Client: The target is a methyltransferase domain-containing protein: MSAMPAPFSRALVPLLDLLRCPTCRTSRLSPAPGALRCPAGHTFDIARPGYAALLTGARATSGDDAPMVRARERFLATGGYAPLRRAVARLAAGTGTHPATVVDAGCGTGYYLAGVLDRLPGARGLGLDSSARALRSAARAHDRAAAASWDLFRPLPLADGTADVVLVVFAPRNPAEFHRVLRPHGRLVVVRPTPRHLAELRVRLPGMVAVDPDKERRLHRALDPYFEHGGTERVEYGLDLGAAQALDLVAMTPSARHLEPTGAAGRVTVSALATVYRRRPLSPAAPRTGSTRTPPPAHGPTPPPGR

The starting design is a 74-residue minibinder: SIVEILLRLAKIVAKSKSPEDVSDLLKKQGDSDAYNFFSYLMSDYGFEDLIDELRKILRRHGIDDEDILRLRRR

Predicted complex (target, then binder):
């Protein structure tokens, strides 16, 4: 297919009822040639790879650059995180009614979203990320996946009560927004590292930032006003890193990519917790009076060293 | 260096009222490394706690306590 203004991905049009105009905040978006348009005349381009460019302005792109995204794609293609991808898909699917609509907050290249959609025939998914480079891959990650650029530290450009599942895989949290966009019985899947994650690599690369052991308590405190804990799976396994695989893992890891990677090869432990949370029916804005502070939205495709 | 990235981030966090403000400033400056690190830390910490956690991380990297104590919490 020619590279002239790309047609919308087949997955994006069915997901338009999920989206809301980033400027108006409440208006639906309609397809137009090479763009999405709101009734007030705001327009948002479809990028050539097929994602909706909902971040506007000269500084719309941020996060992972091209070398980082390429390193992540190479590492993930080796299967280094395949057991983790399978766990995310299992938890997103659950044991009851199959989800129909999945949002991946900080989707990166769409790796985990695609795995979820493989397990859920008929489901559709939207990936949000701030990295234009990662979204090139996310827009093509699966026939039923669409992608849009977004700064997850802002309120999400999504309607209330439209998602069955929200994924947050090694990404910043925004519990109030995740609660708002989920349907009443919707689920949140959160993946984060344990202190054991890549611990052998920290020995070999001493400047690498450790995972804080108090992370679990902080996570549960942040989510408890909005979500009930629904179960946690520990995903832990050994991985023998060859030289090329080790270089890619270091390059995709924010706390490690600026270190000399000499000696990175060898055995590491992949160790993460994956938790399902169920949406509470209570008011999501159990509030801090007078404060404008909102829990921050997730950043994009390169998770912390915990990925 | 990671220390330089963390110091730039800490300075911006100390001046900022919200994670959105930090994101906007880092994007305006084109500081992708600090932005990526900010996102990494915000996967773990609430914004109110972030400056104190940055101080702890900097201390583990050998930054003098006197230098750390000059950082303001927001």
């Amino acid at each position: 297919m020619s590279a002239m203004p790309a047609p919308f991905s087949r997955a994006l049009v069915p997901l338009l009822d999920l989206l809301r105009c980033p400027t108006c905040r409440t208006s639906r978006l309609s397809p137009a040639p090479g763009a999405l348009r709101c009734p007030a005349g705001h327009t948002f381009d479809i990028a050539r790879p097929g994602y909706a460019a909902l971040l506007t302005g000269a500084r719309a792109t941020s996060g992972d650059d091209a070398p980082m995204v390429r390193a992540r794609e190479r590492f993930l293609a080796t299967g280094g995180y395949a057991p983790l991808r399978r766990a995310v898909a299992r938890l997103a699917a659950g044991t009851g009614t199959h989800p129909a609509t999945v949002v991946d907050a900080g989707c990166g290249t769409g790796y985990y979203l695609a795995g979820v959609l493989d397990r859920l025939p008929g489901a559709r998914g939207l990936g949000l990320d701030s990295s234009a480079r990662a979204l090139r891959s996310a827009a093509r990650a699966h026939d039923r996946a669409a992608a849009a650029s977004w700064d997850l530290f802002r309120p999400l450009p999504l309607a209330d009560g439209t998602a069955d599942v929200v994924l947050v895989v090694f990404a910043p949290r925004n519990p109030a927004e995740f609660h708002r966009v989920l349907r009443p019985h919707g689920r949140l899947v959160v993946v984060r590292p344990t202190p054991r994650h890549l611990a052998e690599l920290r020995v070999r690369l001493p400047g690498m930032v450790a995972v804080d052991p108090d992370k679990e308590r902080r996570l549960h405190r942040a989510l408890d006003p909005y979500f009930e804990h629904g179960g946690t799976e520990r995903v832990e396994y050994g991985l023998d890193l060859g030289a090329a695989q080790a270089l890619d893992l270091v390059a995709m890891t924010p706390s490690a990519r600026h270190l000399e990677p000499t000696g990175a090869a060898g055995r590491v432990t992949v160790s993460a917790l994956a938790t399902v949370y169920r949406r509470r029916p209570l008011s999501p804005a159990a509030p801090r009076t007078g404060s404008t502070r909102t829990p921050p939205p997730a950043h994009g495709p390169t998770p912390p060293p915990g990925r | 260096s990671i220390v330089e990235i963390l110091l730039r981030l800490a300075k911006i966090v100390a001046k900022s009222k919200s994670p959105e403000d930090v994101s906007d400033l880092l994007k305006k400056q084109g500081d992708s490394d600090a932005y990526n690190f900010f996102s990494y830390l915000m996967s773990d910490y609430g914004f109110e706690d972030l400056i104190d956690e940055l101080r702890k991380i900097l201390r583990r990297h050998g930054i003098d306590d006197e230098d750390i104590l000059r950082l303001r919490r927001r």

Where does it sit?

Consultant: Binder helix 2 meets the target's Asp151, Phe153 and Arg154. Helix 3 runs from that phenylalanine to target Val209, Pro254 and Ser255, with helices 1 and 4 at the edges. All structures and outcomes here are computed, and none has been tested experimentally. Each mutant is compared with the reference, the best design so far.

Client: What do S39R and G46N do?

Consultant: Predicted affinity rises, and this becomes the reference. In helix 3, Ser39 only grazes the target, whereas arginine reaches target Asp64 for a salt bridge and lies against Phe153. Asn46, in the following loop, adds only faint contacts. The arginine seems the likelier cause, though the pair is never separated.

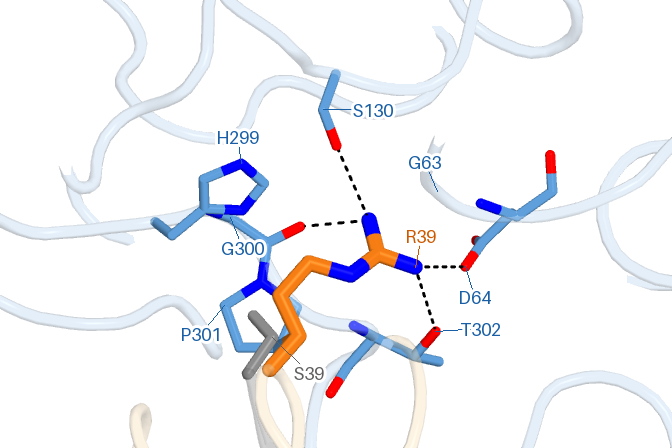
S39R near target Asp64 and Ser130, with the old side chain gray, the new one orange and target residues blue. Each close-up shows one of several predicted models, with close polar atoms joined by dashes; a bond that most other predictions lack is treated as absent in the text.

Client: And F37Y with D49H?

Consultant: The mutant ranks far worse, and the binder shifts. Phe37 in helix 3 rests against target Val209, Pro254 and Ser255; tyrosine hydrogen-bonds to Ser255 but leaves Val209. In helix 4, His49 gives up the aspartate's salt bridge to target Arg221. The new hydrogen bond may be poor compensation for these losses.

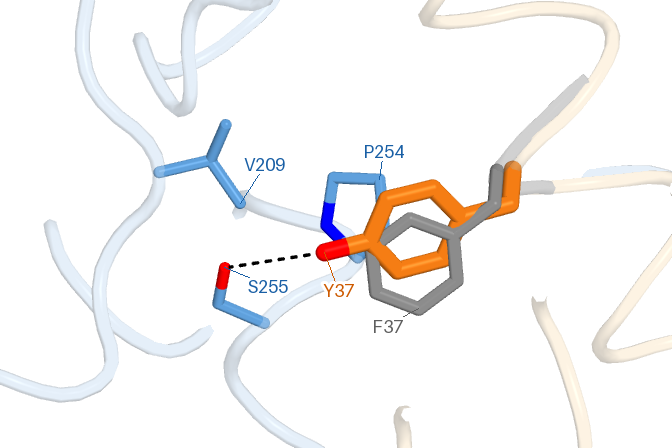
F37Y beside target Val209, Pro254 and Ser255.

Client: How about P19E, F37N, E53D and K56L?

Consultant: Predicted binding is greatly reduced, with no reliable placement of the binder, so the new contacts are unknown. In the reference, Pro19 of helix 2 touches target Phe153, and Phe37 covers Val209 and Pro254. In helix 4, Glu53 pairs with target Arg218, while Lys56 contributes little. Making two nonpolar contacts polar is a plausible cause.

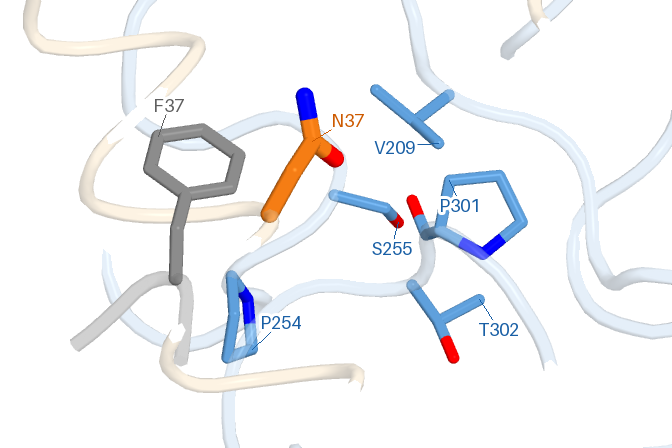
F37N with target Val209, Pro254 and Ser255.

Client: What about D44Y and I57K?

Consultant: Predicted binding is essentially unchanged, so the reference stays, although the pose moves. At the end of helix 3, Tyr44 trades the aspartate's salt bridge with target Lys215 for contact with Pro193, Val211 and Pro213. Lys57 in helix 4 keeps the isoleucine's contact with target Val209 and adds a hydrogen bond to the Ala210 backbone. Gains and losses may cancel.

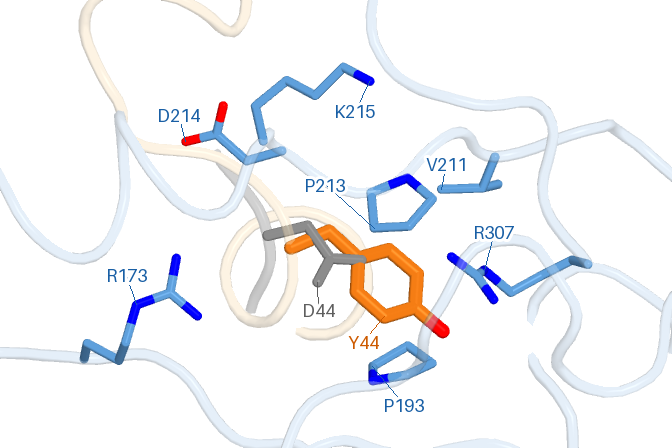
D44Y among target Pro193, Val211, Pro213 and Lys215.

Client: How do L6F and E20D fare?

Consultant: Predicted affinity falls sharply. Phe6 in helix 1 presses against target Val209, which leucine only brushes, but the binder shifts and its Ile57 loses that valine. In helix 2, Asp20 keeps the glutamate's salt bridge to target Arg154 and adds Arg59, yet sits near the negative Asp151. Crowding or repulsion could be responsible.

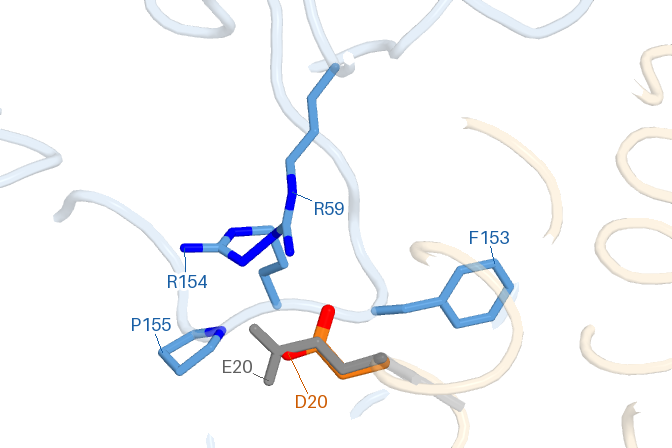
E20D near target Arg59 and Arg154.

Client: And Y35S with M42F?

Consultant: The predicted effect is strongly negative, and no trustworthy pose emerges. Both positions are in helix 3, where Tyr35 lies along target Ser62 and Gly63, and Met42 fits against Phe153 and Pro172. Serine removes a broad surface, and a rigid ring may fit less easily than flexible methionine.

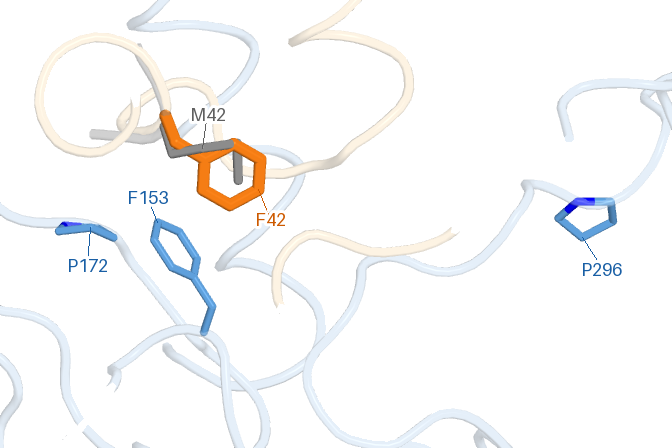
M42F beside target Phe153 and Pro172.

Client: What happens with I2L, N36D, Y40E and M42S?

Consultant: This mutant is predicted to bind worse, despite new polar contacts from helix 3. Asp36, replacing a loosely engaged asparagine, pairs with target Arg257. Glu40 keeps the tyrosine's contact with target Pro254 and hydrogen-bonds to Ser255. However, Leu2 in helix 1 loses the isoleucine's hold on target Ser255 and His258, and binder Arg39 parts from target Asp64. Ser42 keeps methionine's neighbors with a much smaller side chain. The losses apparently outweigh the gains.

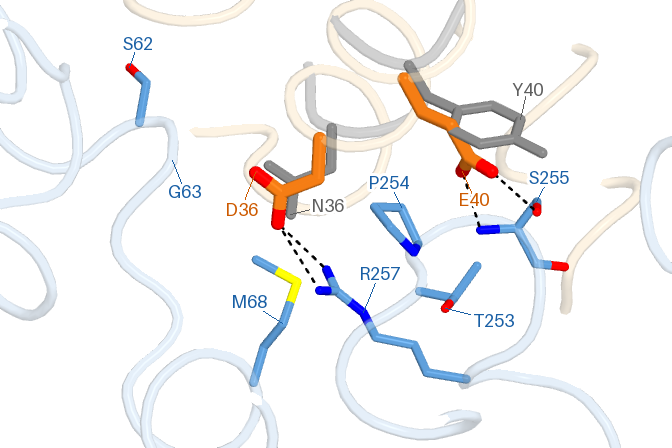
Y40E and N36D near target Pro254, Ser255 and Arg257.

Client: What about E20F and Y40V?

Consultant: It ranks far worse. Phe20 still touches target Arg154 but cannot form the glutamate's salt bridge. Val40 still meets target Pro254, with less surface than tyrosine offers. Either change could account for the drop.

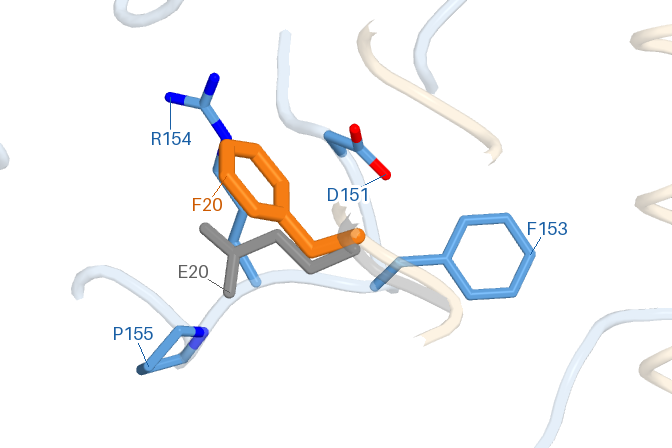
E20F beside target Phe153 and Arg154.

Client: And M42Y with D44E?

Consultant: Predicted binding is much reduced. Tyr42 touches target Phe153 and Pro172 just as methionine does. Glu44 reaches target Pro193 and stays near Lys215, but without the aspartate's salt bridge. These modest differences do not explain so large a fall.

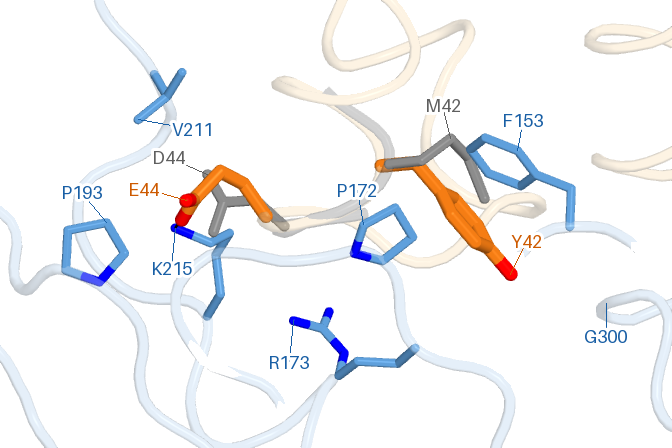
D44E and M42Y with target Phe153, Pro172, Pro193 and Lys215.

Client: What do F37I and R39G give?

Consultant: Predicted affinity falls. Ile37 keeps target Pro254 but loses the phenylalanine's contacts with Val209 and Ser255, so being hydrophobic may not be enough here. Gly39 gives up the salt bridge to target Asp64 and most of the contact with Phe153. Glycine also tends to destabilize helices.

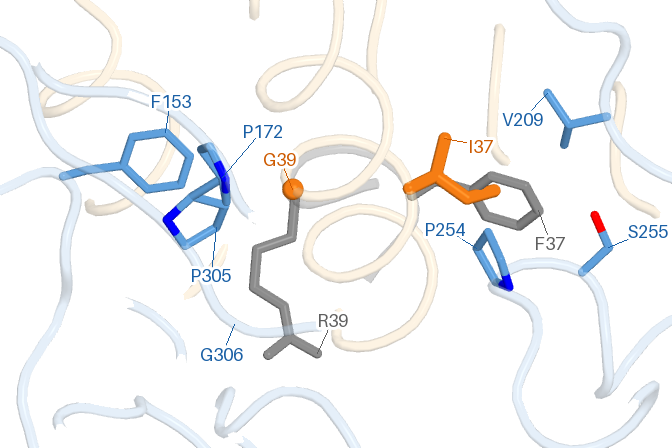
R39G and F37I near target Phe153, Pro172, Val209 and Pro254.

Client: How about P19L, S23M, R39V and Y45N?

Consultant: The mutant is predicted to bind far worse, and its position on the target is uncertain. In the reference, binder Pro19, Ser23 and Arg39 all touch target Phe153, with the serine also bonding to Asp151 and the arginine to Asp64. The binder's loop residue Tyr45 lies against target Asp212 and Arg218. Methionine and valine cannot replace those polar bonds, but no single substitution can be blamed.

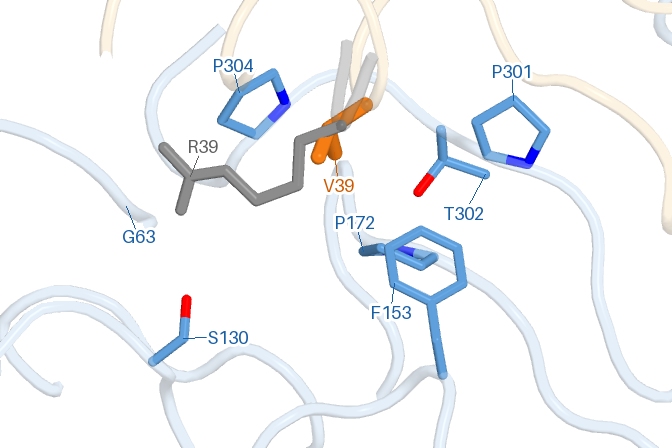
R39V with target Ser130, Phe153 and Pro172.

Client: And K27H with N36L?

Consultant: Predicted binding is improved, making this the reference. In helix 2, His27 gives up the lysine's salt bridge to target Asp151, keeps Arg59 and Ser62, and adds contact with Ala58 and a hydrogen bond to Ser62. Binder Tyr35 now hydrogen-bonds to target Asp151. Leu36 settles against target Gly63 and Met68, a nonpolar surface that asparagine only skims. Both substitutions may contribute.

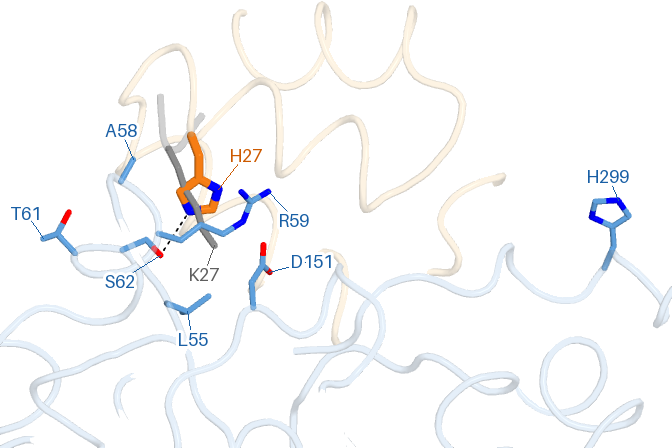
K27H among target Ala58, Arg59, Ser62 and Asp151.

Client: What about M42F and D49Y?

Consultant: The predicted effect is negative, and the pose changes. Phe42 keeps target Phe153 but loses Pro172. Tyr49 stays against target Arg218 and bonds to the Pro296 backbone, but forfeits the aspartate's salt bridge to that arginine. Binder Phe37 also slips off target Val209, suggesting that helix 3 is less well seated.

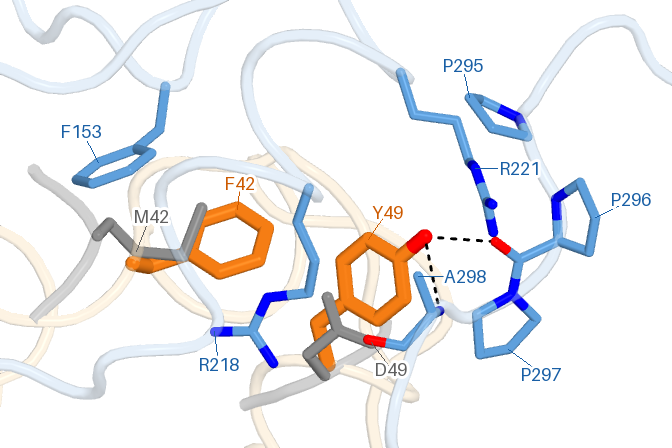
D49Y and M42F with target Phe153, Arg218 and Pro296.

Client: How do I5V, K28A, D44L and F47W do?

Consultant: This mutant ranks better and becomes the reference. Leu44 drops the salt bridge to target Lys215 but keeps the aspartate's current contacts with Pro193 and Val211, nonpolar neighbors that should suit leucine. Val5 in helix 1 draws back from target His258. Position 28 in helix 2 has no lasting contact either way, and Trp47 in helix 4 only grazes target Ala298. Elsewhere, binder Ile2 gains target Met208, and Ile57 gains Val211. Leu44 is a reasonable explanation, but it is not tested alone.

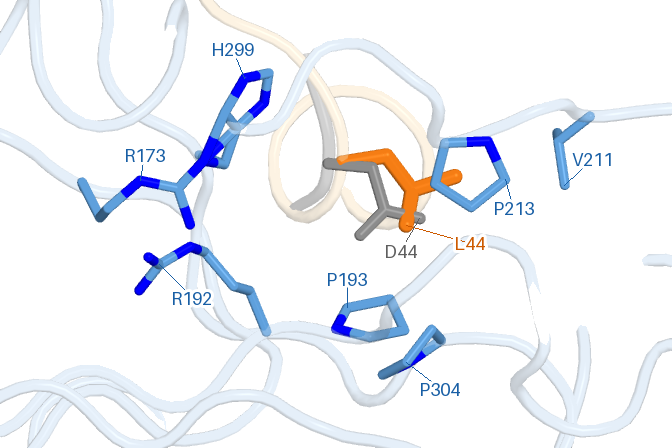
D44L near target Pro193 and Val211.

Client: And P19A with H61N?

Consultant: Predicted affinity stays about level, so the reference stands. Ala19 touches target Phe153 as proline does. In helix 4, Asn61 loses the histidine's contacts with target Val209 and Ala210, including a hydrogen bond to the backbone. That suggests this edge of the interface is forgiving.

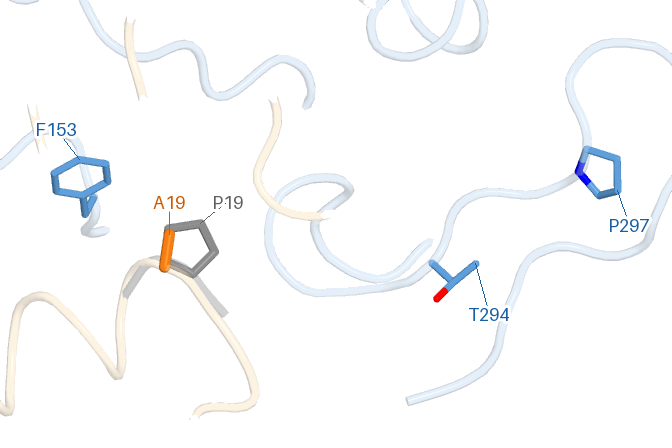
P19A beside target Phe153.

Client: Which design is best overall?

Consultant: The one carrying I5V, K27H, K28A, N36L, S39R, D44L, G46N and F47W. It ranks far better than the start, and its modelled interface is confident. Its sequence is: SIVEVLLRLAKIVAKSKSPEDVSDLLHAQGDSDAYLFFRYLMSLYNWEDLIDELRKILRRHGIDDEDILRLRRR

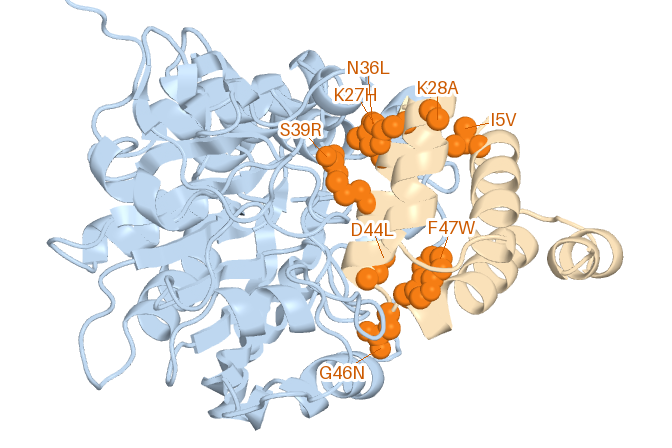
The final complex, with the target pale blue, the binder pale orange and side chains that differ from the start as orange spheres.

Client: So what does this target want from a binder?

Consultant: The predictions favor an interface carried by helix 3, though substitutions always come in groups, so individual preferences are inferred. Binder Phe37 spans target Val209 and Pro254, with Tyr40 alongside, and Met42 fits against target Phe153 and Pro172. Every mutant replacing one of these three ranks worse. Leucines at binder positions 36 and 44 suit the nonpolar patches at target Met68 and at Pro193 and Val211.

Around this core, the predictions favor well-placed polar side chains: binder Arg39 for target Asp64, Glu20 for Arg154, and Asp49 for Arg218 and Arg221. Binder His27 bonds to target Ser62, while Ser23 and Tyr35 bond to Asp151. Binder positions 57 and 61 appear more tolerant.

The predictions argue against aromatic rings at binder position 42, smaller or more polar residues at 37, removing the arginine at 39, and trading nonpolar contact in the core for extra hydrogen bonds.